# Changes to an antibody Fv against a bacterial FeS-binding protein

The target was a bacterial FeS-binding protein: MKKRIYLTYPKEQVKEPLLYHVGRLFKVVTNIRQASVSDKIGLVALELDGEPDEIDKAIKYLIDKGVKVEPIELDIIE

The starting Fv, numbered sequentially along each of VH and VL, was: VH: EVQLVESGGGLVQPGGSLRLSCAASGFTFSSYGMNWVRQAPGKGLEWVSYIKSDGSVIYYADSVKGRFTISRDNAKNSLYLQMNSLRAEDTAVYYCARDEILLKKGEPFPVIDYWGQGTLVTVSS VL: DIVMTQSPLSLPVTPGEPASISCRSSQSLRLSDVLTLLDWYLQKPGQSPQLLIYLVSDRASGVPDRFSGSGSGTDFTLKISRVEAEDVGVYYCMQDFFLPTFGQGTRLEIK

Predicted complex (target, then binder):
């Protein structure tokens, strides 16, 4: 299963360490999607590929570390 | 009992290549991440590379990036390090080491818990 | 890279006496309220490294309770309450907050 999410980090210095740990700790493959978010500090578009329960554990881990996690869904354009 | 046995070390000239192997036994190899760590003679420890249990995530130290390639064969319970463009500063004992995931109050974290005996690589003219 | 600095680099000790080794990181190793990613290794003469302490203060399996670790986000201490002959070797602190790095090592010797 592939799931795409936006991440907003509480501190810049934990961005690389948290992604590093997610990749080591859970049975998911992470892919940074540069085309959608590269212009904003503290915001990353990430793709998680793995079993649904492992993706959920990875997302919970990020939330518990203070990362704001938003699913990439159909947006309402204003 | 967990066992990690490195092999493939030897004497090689600068610019040469060498392939290290690590044979694992006593645990389910495909369930664990693995590391290479080296130690130059009379010097301290230097982490070299990491590979995830399924091979999908790989990291390298900057000092070896682009020259070394970590890989694994889970069917053969084996870890590998292909070393190209070797330099004198790569002279070291190379250890393979197991990456274990533990929990503290429900939070997962990794530790390097078991190390092999090491294999010596000497890069000399 | 996160720089790990140990002191002293050489530590001669009389058997039965306490020993203390300091480790300092160039940045905080605290990932959460629970996780500070600082580990200690012992490399005895002629042997490969072995895990001694993880998460600052938790002893690895089989490690005697005369070994204790403490510290904060950047300053860490390993203590041996009574040094025995089998404790001789080089002690390394290591961070795994990001791409692992080791301290220079502290050589503990019996004088």

All structures and outcomes below came from computational prediction, not from experiment.

## Round 1: VH P108F + VL L99V

The calculation strongly disfavored VH P108F + VL L99V, and the starting design remained the baseline. VH P108, in CDR-H3, had rested against target L25 and Y61, and VL L99, in CDR-L3, against target Y20. The variant could not be placed reliably on the target, so there were no new contacts to explain the loss.

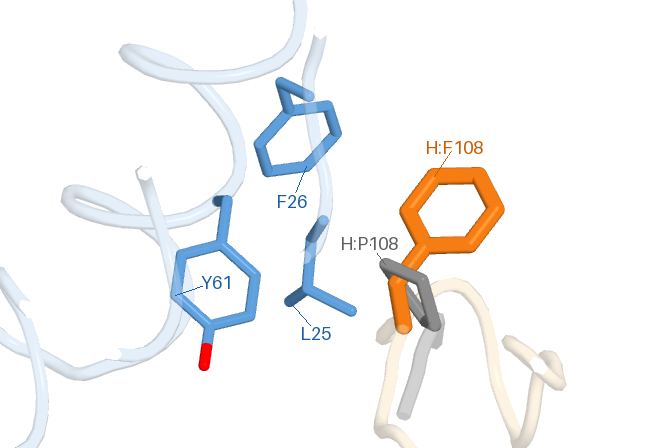
VH P108F near target L25, F26 and Y61, with the old side chain in gray, the new one in orange and target residues in blue. Here and below, any dashes link polar atoms that lie close in one sampled model; the description keeps to bonds found in a majority of the models.

## Round 2: VL L35T

VL L35T scored above the starting design and became the baseline. The CDR-L1 leucine had only grazed target K65, and the threonine made no persistent contact. A small polar residue may suit this spot beside a lysine better than a hydrophobic one, though the contacts did not explain the gain.

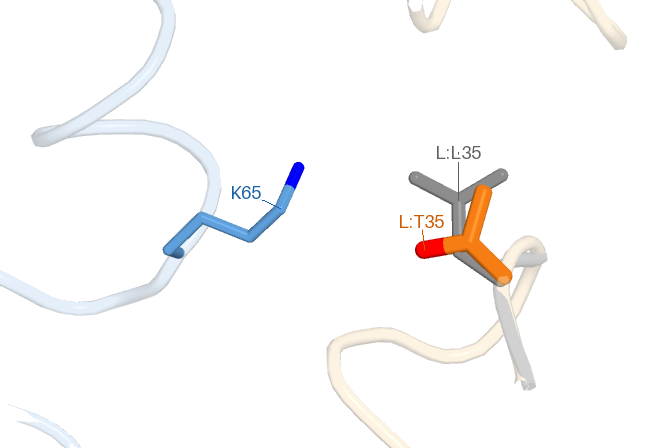
VL L35T shown with target K65.

## Round 3: VH Y50D + Y59M

With VH Y50D + Y59M in CDR-H2, the Fv was predicted to bind more weakly, and the pair was dropped. VH Y50 had lain against target R24, whereas the aspartate hydrogen-bonded to target Y20, which lost its bond to VL D96. VH M59 still touched Y20, as the tyrosine had. The new polar contact may have been poor compensation for the missing aromatic rings.

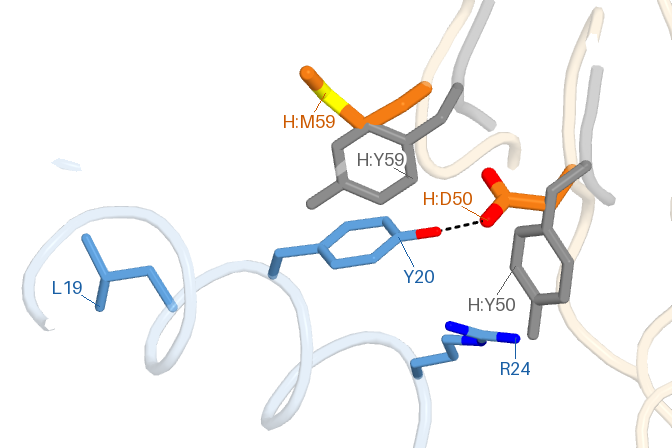
VH Y50D + Y59M beside target L19, Y20 and R24.

## Round 4: VH Y50W + P108L

VH Y50W + P108L scored below the baseline and was not kept. Tryptophan preserved the contact with target R24. Leucine reached target L25 and F26, as proline did in the baseline, but missed Y61, and VH V57 lost touch with target G23. Either lost contact could have contributed.

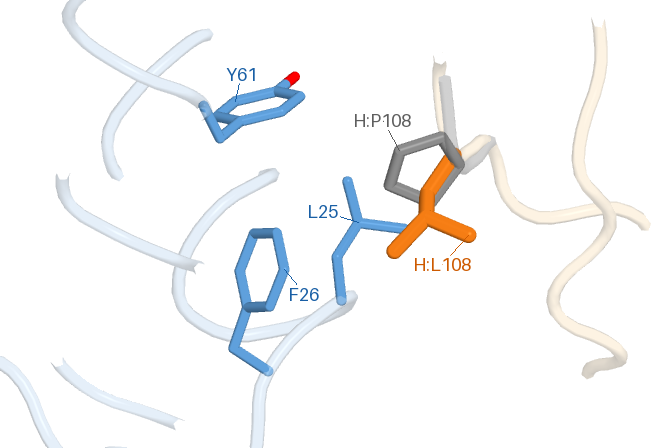
VH P108L with target L25, F26 and Y61.

## Round 5: VH Y59F + E107Q

The calculation was essentially indifferent to VH Y59F + E107Q, so the baseline stood. Phenylalanine stayed against target Y20 and also met R24, while glutamine replaced a CDR-H3 salt bridge to target K65 with a hydrogen bond. That lysine gained hydrogen bonds to VL S32 and T35 but parted from VL L31. Neither the tyrosine hydroxyl nor the salt bridge appeared essential, although opposing effects may have cancelled.

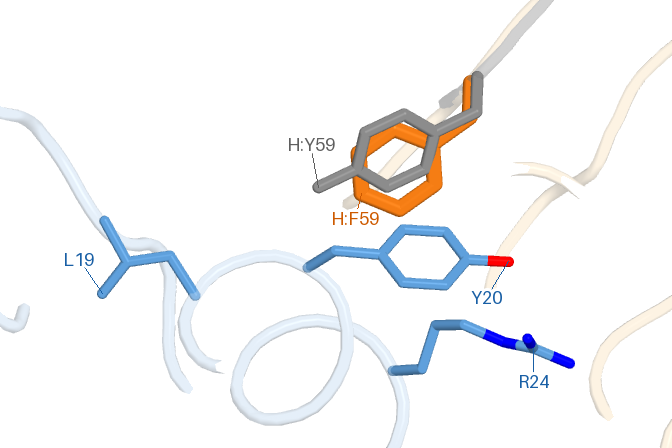
VH Y59F near target L19, Y20 and R24.

## Round 6: VL F97Y + F98N

Weaker binding was predicted for VL F97Y + F98N, and these CDR-L3 changes were set aside. Tyrosine retained both the contact with target P17 and the backbone hydrogen bond to target H21. VL F98 had covered target E16, P17 and Y20, but asparagine merely brushed E16 and Y20. Losing that broad nonpolar face was the likelier cause.

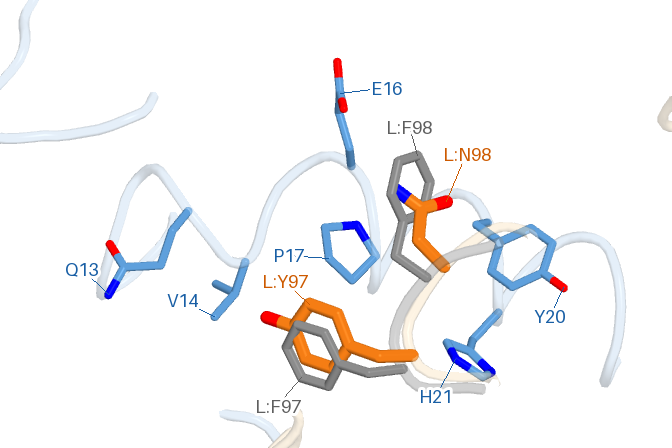
VL F97Y + F98N with target Q13, V14, E16, P17, Y20 and H21.

## Round 7: VH D99E + VL L31F

VH D99E + VL L31F was disfavored by the calculation and discarded. The longer acid in CDR-H3 maintained the salt bridge to target R24. In CDR-L1, phenylalanine added target P17 to the leucine's contacts with L18, H21 and K65. Since none was lost, the contacts left the decline unexplained.

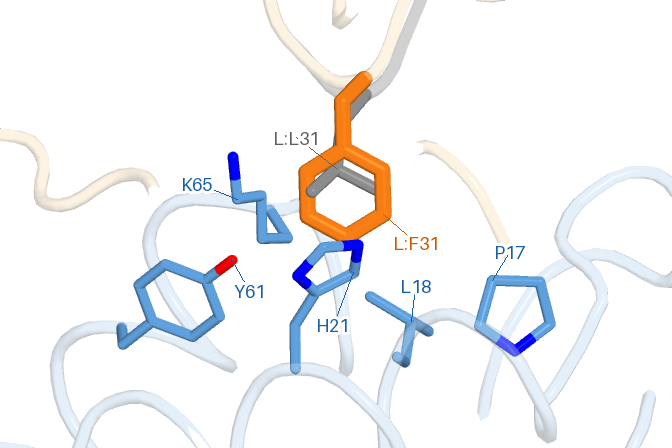
VL L31F among target P17, L18, H21, Y61 and K65.

## Round 8: VH K52R + K105E

The Fv carrying VH K52R + K105E was predicted to bind more tightly and became the baseline. Like lysine, the CDR-H2 arginine hydrogen-bonded to the backbone of target G23, F26 and V28, but it leaned on K27 instead of G23. VH position 105, in CDR-H3, had no lasting contact before or after. Arginine's broad guanidinium group may fit the backbone carbonyls better, although an indirect effect of the charge reversal was also possible.

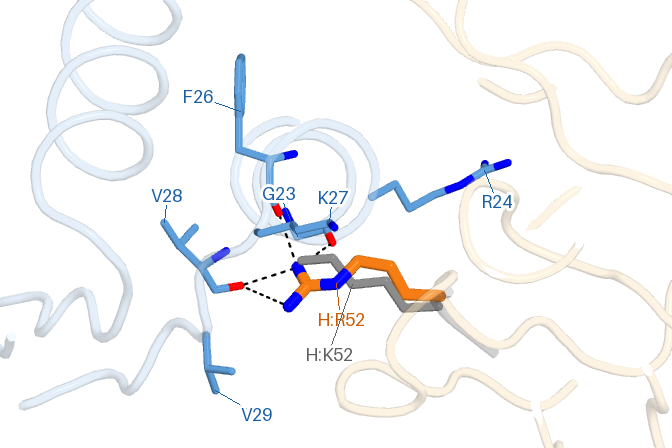
VH K52R alongside target G23, R24, F26, K27, V28 and V29.

## Round 9: VH S56P

VH S56P scored about level with the baseline and was not adopted. Proline settled against target V29, which the CDR-H2 serine had only skimmed. Closer nonpolar contact at this spot apparently brought little net benefit.

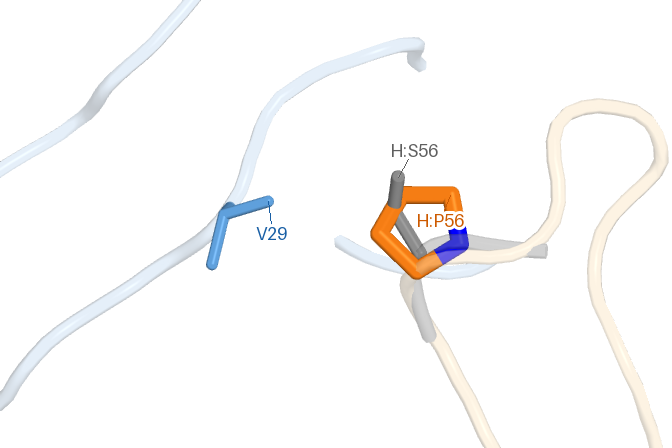
VH S56P next to target V29.

## Round 10: VL L31F + D96N

VL L31F + D96N scored far below the baseline, which was retained. Phenylalanine again added target P17 to its neighbors. In CDR-L3, asparagine kept the backbone hydrogen bond to target H21, lost the bond to Y20, and formed a hydrogen bond to R24 in place of a salt bridge. Removing the charge may have cost something here, but VL L31F had also been part of a disfavored pair and could share the blame.

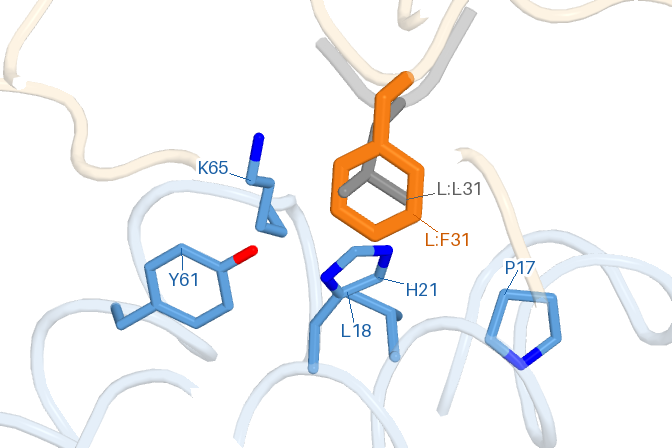
VL L31F shown with target P17, L18, H21, Y61 and K65.

## Round 11: VL L37F + D96H

Predicted binding was about unchanged by VL L37F + D96H, and neither change was carried forward. The CDR-L1 phenylalanine touched target H21, as leucine had. Histidine kept the backbone hydrogen bond to H21 but gave up the bond to target Y20 and the salt bridge to R24. Loss of the aspartate's contacts was therefore an incomplete explanation for round 10, unless one of the new rings compensated here.

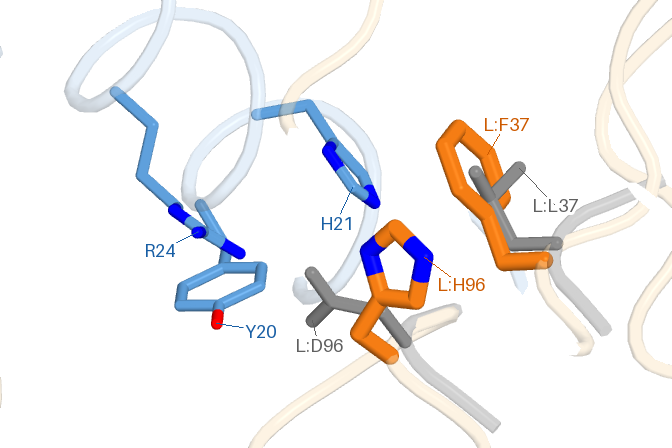
VL L37F + D96H near target Y20, H21 and R24.

## Round 12: VH E107R + P110S

The calculation favored VH E107R + P110S, and both changes entered the baseline. Glutamate had paired with target K65; arginine instead lay along target D64 and formed a salt bridge with it, despite the nearby positive charge of K65. VH P110 had pressed on target H21 and R24, whereas serine only grazed R24 and L25.

Elsewhere, VH P108 gained contact with target F26, and target K65 left VL L31 and hydrogen-bonded to VL T35. The benefit could have come from the new ion pair, from a loop able to resettle without its proline, or from both.

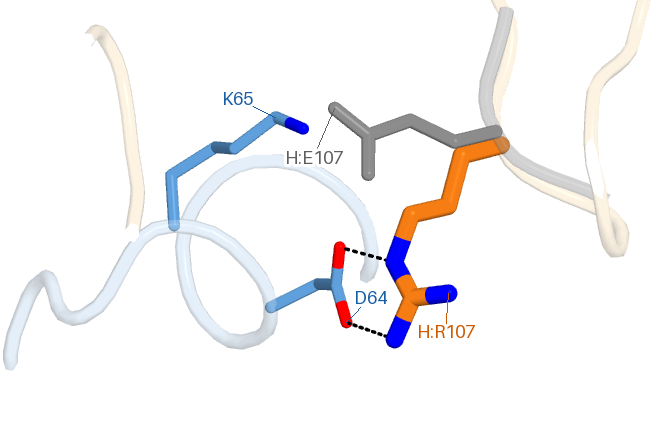
VH E107R with target D64 and K65.

## Round 13: VH P108Y + VL L31R

Far weaker binding was predicted for VH P108Y + VL L31R, and the pair was rejected. The proline had sat against target L25, F26 and Y61, and the leucine against target L18 and H21. No dependable bound arrangement emerged for the variant. The parallel with round 1 suggested that an aromatic ring fitted poorly at VH 108, although neither round isolated that change.

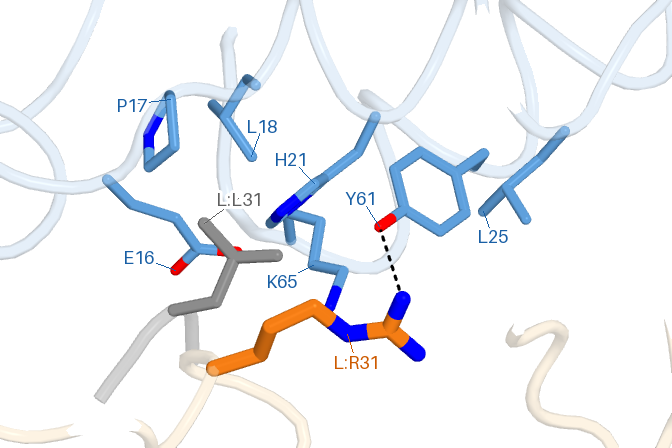
VL L31R among target E16, P17, L18, H21, L25, Y61 and K65.

## Round 14: VH S110G + VL F97A

VH S110G + VL F97A scored below the baseline and went no further. Glycine, like serine, only skimmed target R24 and L25. Alanine preserved the backbone hydrogen bond to target H21 but lost the ring's contacts with V14 and P17. VH R52 also parted from target R24, and VL L31 from target L18. The lost packing probably outweighed any relief from VH R107 no longer lying close to target K65.

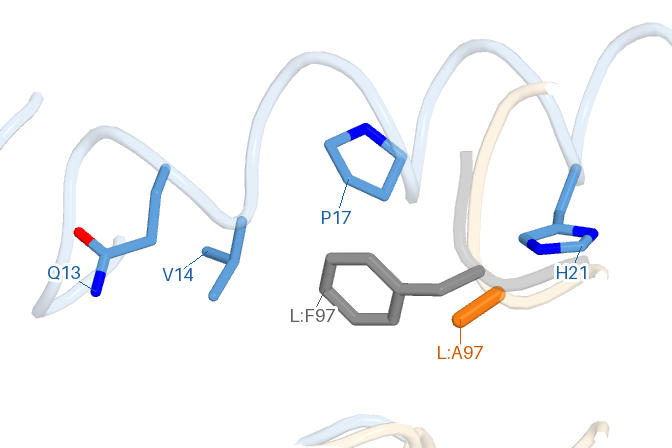
VL F97A beside target Q13, V14, P17 and H21.

## Round 15: VH Y50I + VL L31H

The calculation disfavored VH Y50I + VL L31H, leaving the baseline in place. Isoleucine still met target R24, which gained a hydrogen bond to VH S110. Histidine stayed on target H21, left L18, and both touched and hydrogen-bonded to Y61 and K65. Meanwhile, VH R107 lost its salt bridge to target D64 and its proximity to K65, and VL T35 lost its bond to that lysine. The new polar contacts may have displaced more useful ones.

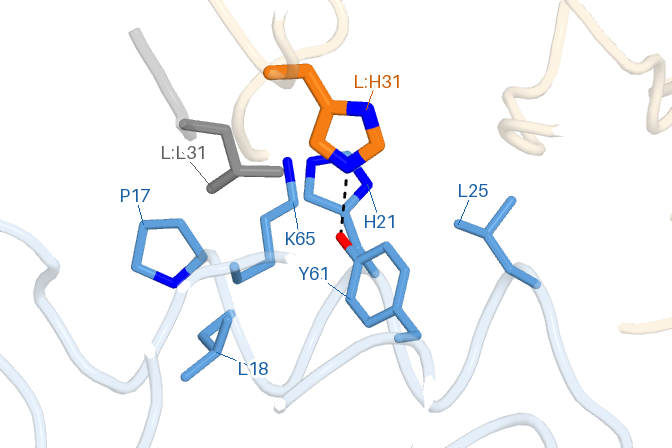
VL L31H with target P17, L18, H21, L25, Y61 and K65.

## The resulting design

The best design emerged from round 12 and carried VH K52R + K105E + E107R + P110S together with VL L35T. It scored far above the starting Fv, and its interface was predicted with confidence.

Its sequence was: VH: EVQLVESGGGLVQPGGSLRLSCAASGFTFSSYGMNWVRQAPGKGLEWVSYIRSDGSVIYYADSVKGRFTISRDNAKNSLYLQMNSLRAEDTAVYYCARDEILLKEGRPFSVIDYWGQGTLVTVSS VL: DIVMTQSPLSLPVTPGEPASISCRSSQSLRLSDVTTLLDWYLQKPGQSPQLLIYLVSDRASGVPDRFSGSGSGTDFTLKISRVEAEDVGVYYCMQDFFLPTFGQGTRLEIK

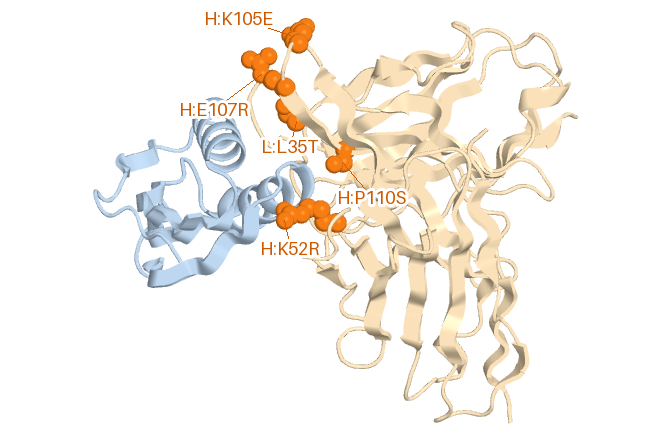
The whole final complex, with the target in pale blue, the Fv in pale orange and side chains that differ from the start as orange spheres.

## What the predictions favored against this target

The predictions favored nonpolar and aromatic cover over the target's helical surface from V14 to L25. VL F97 and F98 supplied it around target P17, VL L31 and L37 at H21, VH Y59 and VL L99 at Y20, VH Y50 at R24, and VH I101 and P108 at L25.

Charged side chains completed the preferred interface. VH D99 and VL D96 paired with target R24, although histidine at VL 96 was tolerated alongside VL L37F. Arginines at VH 52 and 107, each introduced with a second change, engaged the target backbone at G23, F26 and V28 and the acid D64, respectively. Small polar residues suited VL 35 and VH 110, though only VL L35T was shown to help by itself.

Variants were disfavored when they replaced VH Y50, VH P108 or VL L31, or removed the ring from VL F97 or F98, and aromatics at VH 108 accompanied especially large losses. These cautions all came from paired changes. Overall, the predictions favored preserving the existing nonpolar fit, and extra contacts alone did not ensure a gain.